Client: The target is the lysozyme inhibitor LprI N-terminal domain-containing protein from Vibrio: MIWRLLVLITATALITLPSQAKSVQCNEKEWNKALAAQKRIDDRYNFHANKFNFWLSAYHRQVFLHDEFSSQELVSFWQSDKQQWHLKLEGQIRASRAAADNMNIETLQLRQMTPAIRLMESNWLSLNQACEEQGFALNMITSAGYIQVNQKLRKEVQKLMEKLEFLRSRYSQEAESLENARQPSQHN

The starting binder is a nanobody, numbered sequentially along its chain: EVQLQASGGGFVQPGGSLRLSCAASGSLSSLKAVGWFRQAPGKEREFVSAILNIGGTTSYYADSVKGRFTISRDNSKNTVYLQMNSLRAEDTATYYCAPEGAEARPNNPAYWGQGTQVTVSS

Structure prediction before any mutation:
């Protein structure tokens, strides 16, 4: 006597979608909060851009000794009978390293803006979607404008970091060239 | 808070032109967007045109008015304009100007004002 067990497995798979952050309303409070946050991001970028403009001005006035003199001339300035040159070279090395360090610190701080700007883009996108659902055409158009501005701002942050790296590399090259001339491994 | 007041409405024949003004009580430059809306009797308020100043000046138009209406902004006069050309009977409405955020308060007269009547009739 063979018992056939029909097991009806009714698996009601509850598909739990990932919980999103609470949907924002397209209202004056949320809109003004987004505007204030956007202003803080714009002010942070302008702060870094102004610091770069200051360093760019100093860079344009800088005389780089590794450009003015050959490697052989720099080696000769480190000889024991050239003491007046030792102080100038040492001062230039210290100043160039300090400039490079400042630009590296600034680049690290500026890099932190990228996730902040992406978060701001996400906030504007949430508002844009809410305003579209509520039929608020002007707010929908305006929030789309802010999304595009932040996408552009991410590119401007990347450009500014590249410009800082250029200045850092120029000052780092100066310090390295002057220091290498003190201990010339390639000088016979 | 900047308040906006629409004016310049009137009677005009089909095919005619009219220029509406939206005067700001404070600095217009503090607003990133100003929109024109209209409401015909028995209909819901509808979007007409907007001018934005977010990374540059950009203008938007509803499909029903593209090519006929031009929005512009003069910060020195604290005013947004709507130049309406080739007017049609279906353009008859009360016209309102409002800042970004006003759509969240659709029945608040502080954001919408009284508007200005445009009547297109032969």

Where do they meet?

Consultant: Mainly along the target's helical stretch from Ala137 to Val149, and beside it at Asn27, Glu28 and Trp31. The nanobody's framework residues Phe37, Phe47 and Tyr60, together with CDR1 and CDR2, cover that stretch, while CDR3 reaches its beginning and the Glu28 region. Every structure and binding change here is computed, a model's prediction for each variant rather than a measurement.

Client: What does I54N do in CDR2?

Consultant: Predicted affinity is far lower. The binder's Ile54 lies against the target's Thr142, Tyr146 and Val149, whereas with Asn the model finds no reliable placement. A polar amide probably suits this largely hydrophobic patch poorly.

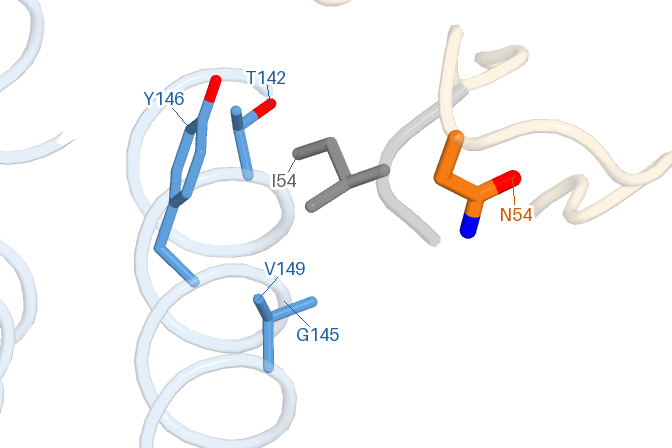
I54N, overlaid on the earlier pose by the target's Thr142, Gly145, Tyr146 and Val149, with the old side chain gray, the new one orange and target residues blue. Only one of the repeated predictions is pictured each time, with dashes for its possible hydrogen bonds; a bond that most other predictions lack is treated as absent in the text.

Client: And R105S+Y111R in CDR3?

Consultant: Predicted affinity is about unchanged, so the start remains the running best. Ser105 replaces Arg105's salt bridge to the target's Glu28 with a hydrogen bond, and Arg111 loses Tyr111's bond to it. New contacts by the binder's Ile54 and Glu100 may compensate.

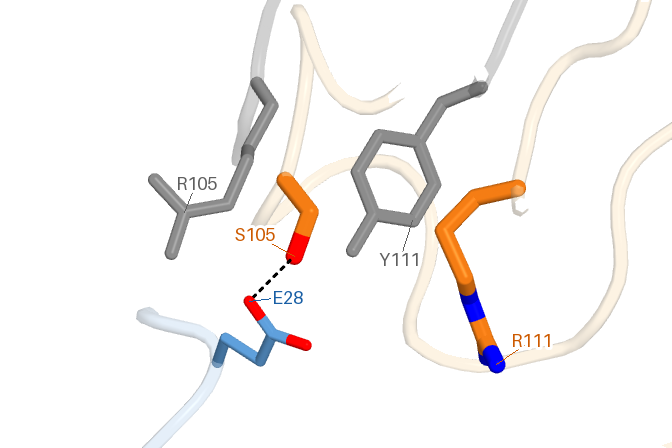
R105S+Y111R beside the target's Glu28.

Client: How about A33P+L52F?

Consultant: It comes out far behind in the prediction. CDR1's Ala33 rests on the target's Leu138 and Thr142, and CDR2's Leu52 on Ile141, but the variant has no dependable pose. Proline could distort the backbone, or phenylalanine could crowd the helix.

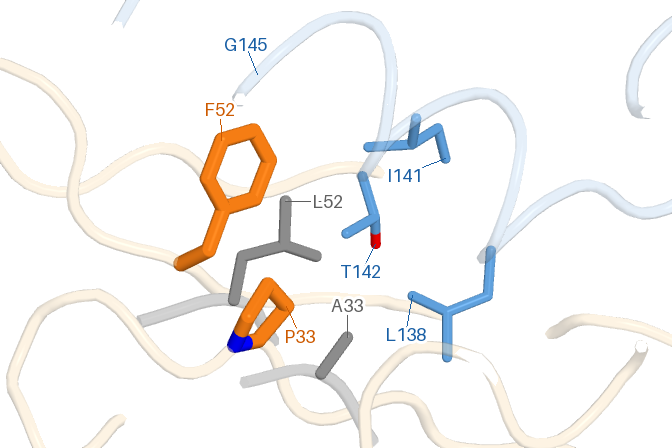
A33P+L52F near the target's Leu138, Ile141, Thr142 and Gly145.

Client: What happens with G55K in CDR2?

Consultant: It is a poorer predicted binder. Lys55, like the glycine, only grazes the target's Val149, and the binder's Ile54 loses contact with Thr142. Glycine may allow a loop shape that seats its neighbour.

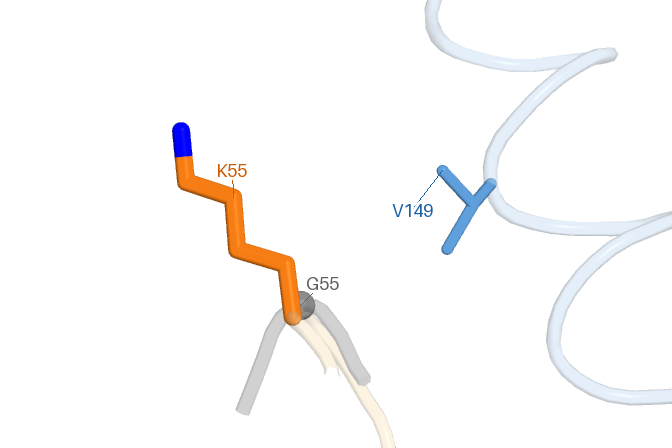
G55K near the target's Val149.

Client: What about G35L+I54Y?

Consultant: The model rates it much less likely to bind and cannot place it reliably. CDR1's Gly35 skims the target's Leu138, perhaps leaving little room for leucine, while Tyr54 brings bulk and a hydroxyl to Ile54's hydrophobic patch. Either could be responsible.

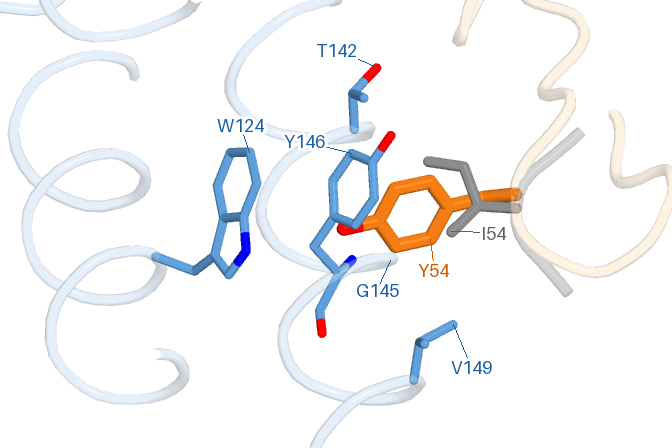
I54Y, overlaid on the earlier pose near the target's Trp124, Thr142, Gly145, Tyr146 and Val149.

Client: And I54F+E100F+Y111S?

Consultant: This comes out behind in the prediction. Phe54 keeps isoleucine's contacts and adds the target's Gly145, and CDR3's Phe100 extends from Trp31 to Leu138, Asn139 and Thr142. However, hydrogen bonds from the binder's Tyr111 to Glu28 and from its Gly101 backbone to Asn139 disappear, and its Ala33 leaves Thr142. Those losses may outweigh the extra packing.

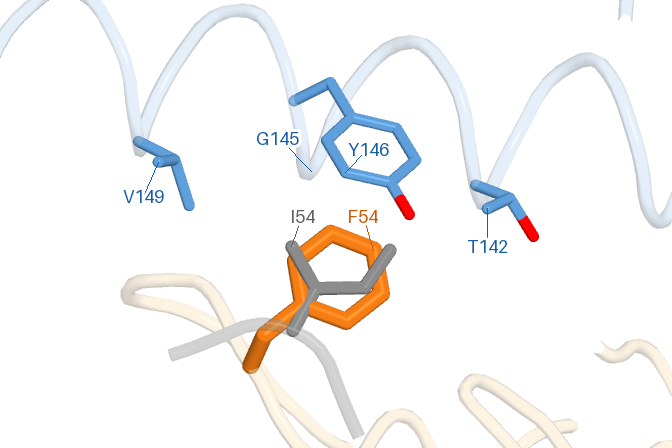
I54F against the target's Thr142, Gly145, Tyr146 and Val149.

Client: How does A50N+R105K fare?

Consultant: Predicted affinity is much lower, with no trustworthy pose. Lysine keeps the charge that Arg105 offers the target's Glu28, and serine was tolerated there earlier. Suspicion therefore falls on CDR2's Asn50, larger and more polar than the alanine bordering the target's Leu138, though this round doesn't isolate it.

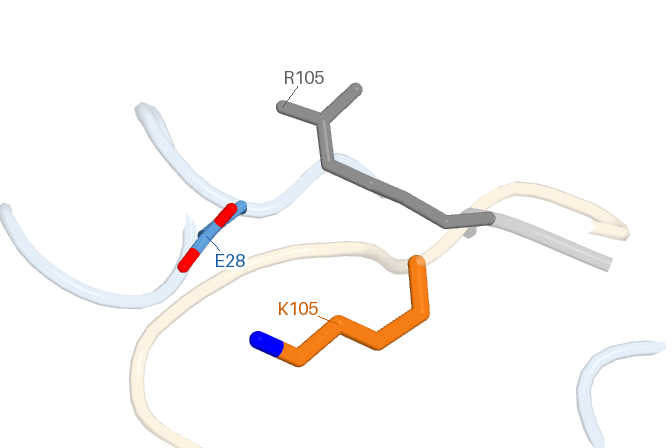
R105K, overlaid on the earlier pose beside the target's Glu28.

Client: What does E103A do in CDR3?

Consultant: It is less likely to bind, by the model. Glu103 lies against the target's Phe136, Ala137 and Leu138 and hydrogen-bonds to the backbone of Ala137, Leu138 and Asn139. These begin a helix, where exposed amide groups welcome a carboxylate, so it probably acts as a cap. Ala103 cannot do that and instead touches the target's Cys26 and Asn139. The binder's Pro106 meets Phe136, but its Gly101 loses the bond to Asn139.

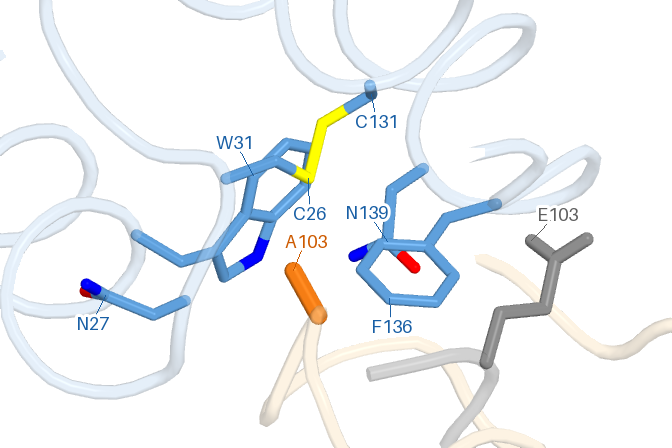
E103A, with the old binder overlaid on the new pose, near the target's Cys26, Asn27, Trp31, Cys131, Phe136 and Asn139.

Client: And L52R+I54R+E103D?

Consultant: That is a far poorer predicted binder, with no convincing placement. Charged arginines replace the hydrophobic side chains facing the target's Ile141 and Tyr146, and aspartate may be too short to cap the helix. Their separate effects are unknown.

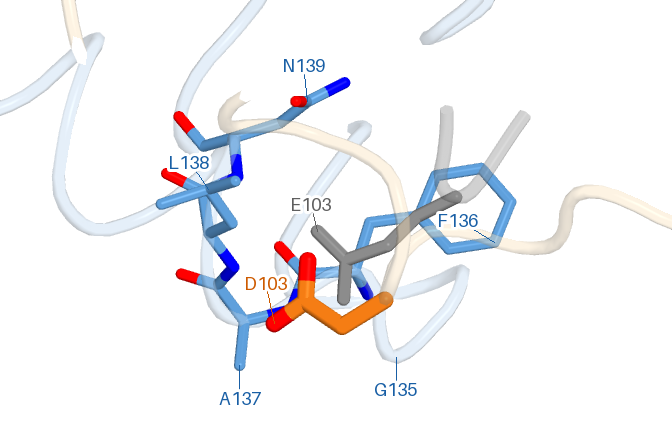
E103D, overlaid on the earlier pose by the target's Gly135, Phe136, Ala137, Leu138 and Asn139.

Client: What about G35Y+A98S+E100K?

Consultant: It falls far behind in the prediction, and its pose is uncertain. The binder's Gly35 and CDR3's Ala98 both border the target's Leu138, where tyrosine might not fit, and Lys100 reverses the charge next to the target's Trp31. No single cause can be assigned.

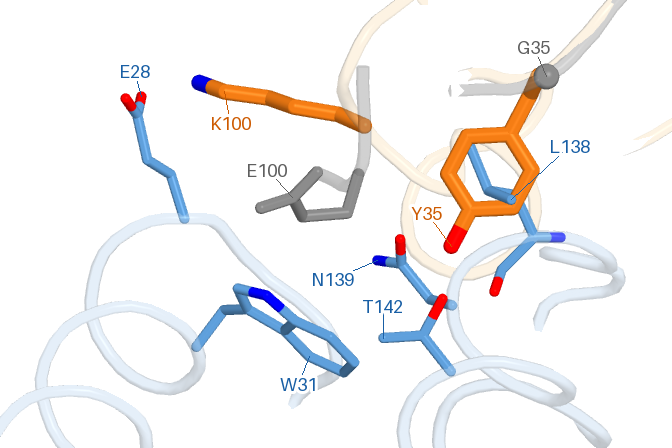
G35Y and E100K, overlaid on the earlier pose near the target's Glu28, Trp31, Leu138, Asn139 and Thr142.

Client: How does V34K+E100W do?

Consultant: Predicted affinity is far lower, and the model settles on no firm pose. CDR1's Val34 hardly meets the target's Leu138, so lysine may instead disturb the nanobody's own packing. Tryptophan could also be too large for Glu100's place beside the target's Trp31.

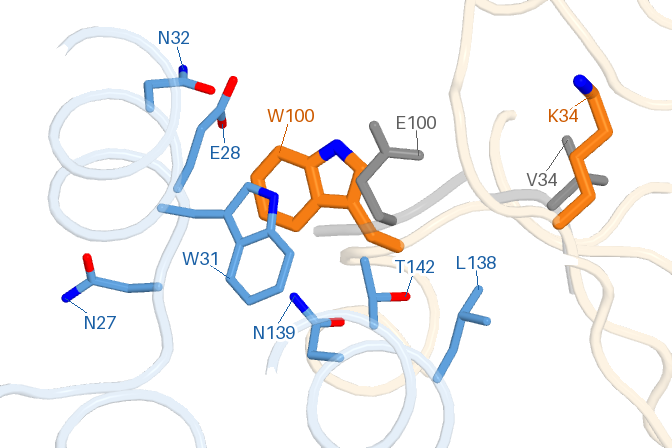
V34K+E100W near the target's Asn27, Glu28, Trp31, Asn32, Leu138, Asn139 and Thr142.

Client: And A98L alone?

Consultant: It comes out about level in the prediction, and the starting design is still the running best. Both side chains merely brush the target's Leu138, so the added bulk apparently finds little to grip.

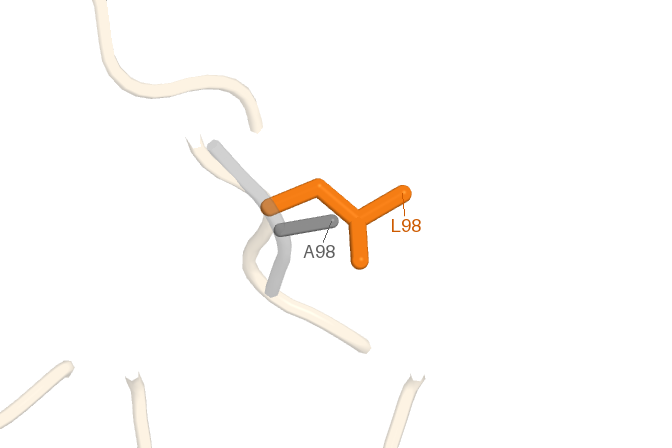
A98L, with no target residue close enough to be drawn.

Client: What does I54L+E100P do?

Consultant: Predicted affinity is higher, and this becomes the running best. Leu54 contacts the target's Gly145 and Tyr146, where isoleucine touched Thr142, Tyr146 and Val149. Pro100 keeps the contact with the target's Trp31 and adds Leu138. Its compact, uncharged ring may suit that hydrophobic gap and stiffen CDR3, but the credit belongs to the pair.

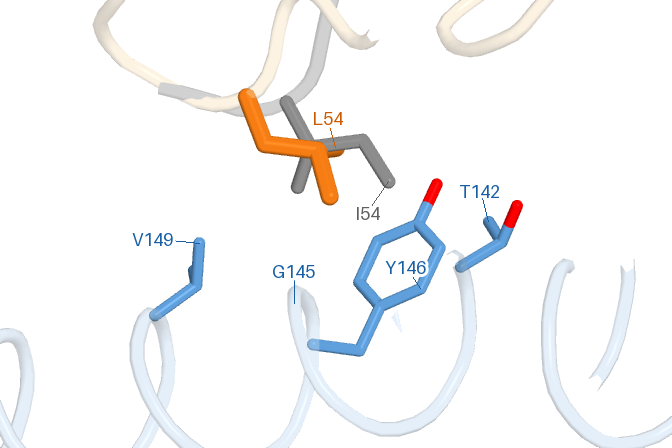
I54L beside the target's Thr142, Gly145, Tyr146 and Val149.

Client: What about R105H on that design?

Consultant: Predicted affinity stays about the same, and the running best keeps Arg105. Histidine gives up the salt bridge and only brushes the target's Glu28, while the binder's Glu103 loses its packing with Leu138. The salt bridge appears to contribute little.

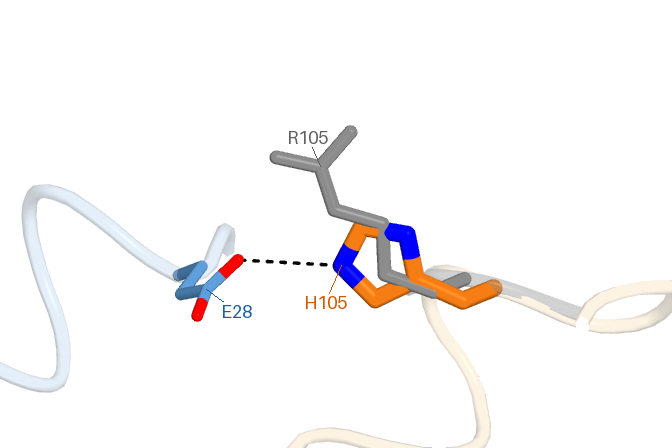
R105H near the target's Glu28.

Client: And A104F in CDR3?

Consultant: It is a better predicted binder and takes over as the running best. Ala104 touches only the target's Phe136 in the preceding design, while Phe104 also reaches Cys26, Asn27, Glu28, Trp31 and Asn139. Filling this pocket seems to outweigh losing the binder's Tyr111 bond to Glu28 and its Glu103 packing with Ala137 and Leu138.

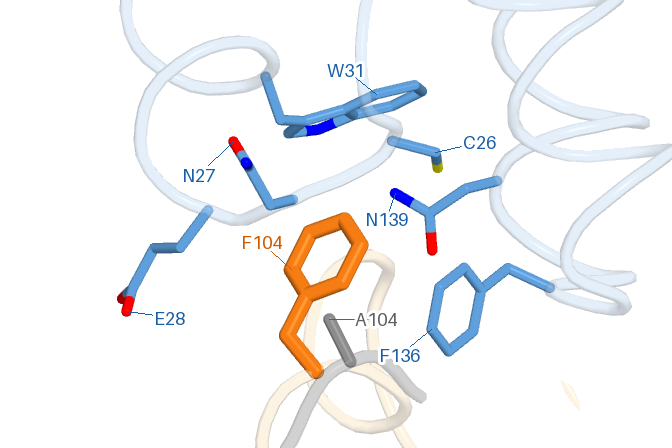
A104F among the target's Cys26, Asn27, Glu28, Trp31, Phe136 and Asn139.

Client: How does G101S+F104L+R105S compare?

Consultant: It comes out ahead in the prediction and becomes the running best. Leu104 keeps phenylalanine's pocket contacts, and Ser105 trades the salt bridge with the target's Glu28 for a hydrogen bond. Ser101 makes no consistent target contact, but the binder's Pro100 takes over Gly101's backbone bond to Asn139, and its Glu103 again nestles against Ala137 and Leu138. The smaller leucine may let the loop settle, though no mutation is isolated.

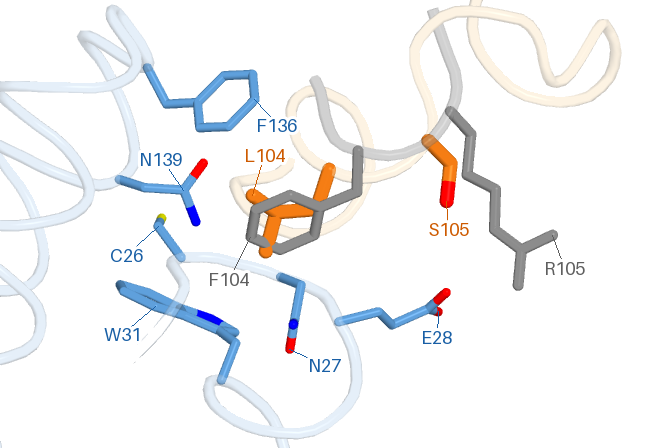
F104L and R105S by the target's Cys26, Asn27, Glu28, Trp31, Phe136 and Asn139.

Client: Which design is best overall?

Consultant: That one, carrying I54L+E100P+G101S+A104L+R105S. Its predicted affinity is far higher than the start's, and the model is confident of its interface. Its sequence is: EVQLQASGGGFVQPGGSLRLSCAASGSLSSLKAVGWFRQAPGKEREFVSAILNLGGTTSYYADSVKGRFTISRDNSKNTVYLQMNSLRAEDTATYYCAPPSAELSPNNPAYWGQGTQVTVSS

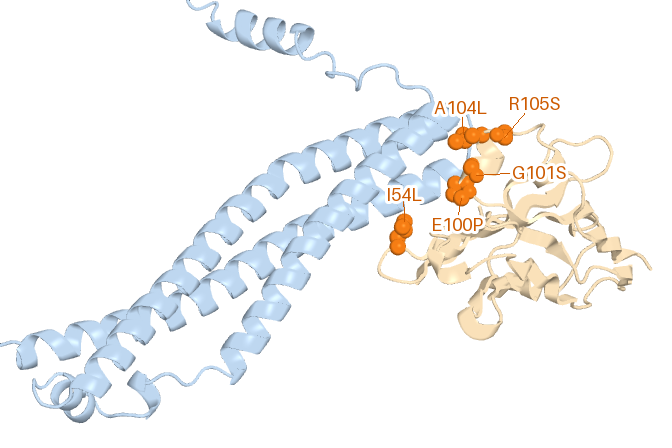
The whole final complex, with the target pale blue, the binder pale orange and side chains that differ from the start as orange spheres.

Client: So what does this target want from a binder?

Consultant: The predictions favor hydrophobic cover along the target's helix: the binder's Phe37 on Leu138, its Phe47, Leu52 and Tyr60 on Ile141, its Ala33 on Thr142, and an aliphatic residue at 54 against Tyr146 and Val149. In CDR3, they favor Glu103 bonding to the backbone at the helix's beginning, and leucine or phenylalanine at 104 in the pocket by the target's Trp31 and Phe136. Pro100, introduced together with Leu54, sits against Trp31 and Leu138. Position 105 is permissive, and a salt bridge to the target's Glu28 looks dispensable.

They disfavor Asn54, Lys55 and Ala103 in the binder, each tested alone. More tentatively, since these came in combinations, avoid bulk at 35 and 50, Pro33 with Phe52, lysine at 34, arginine at 52 or 54, and large side chains at 100.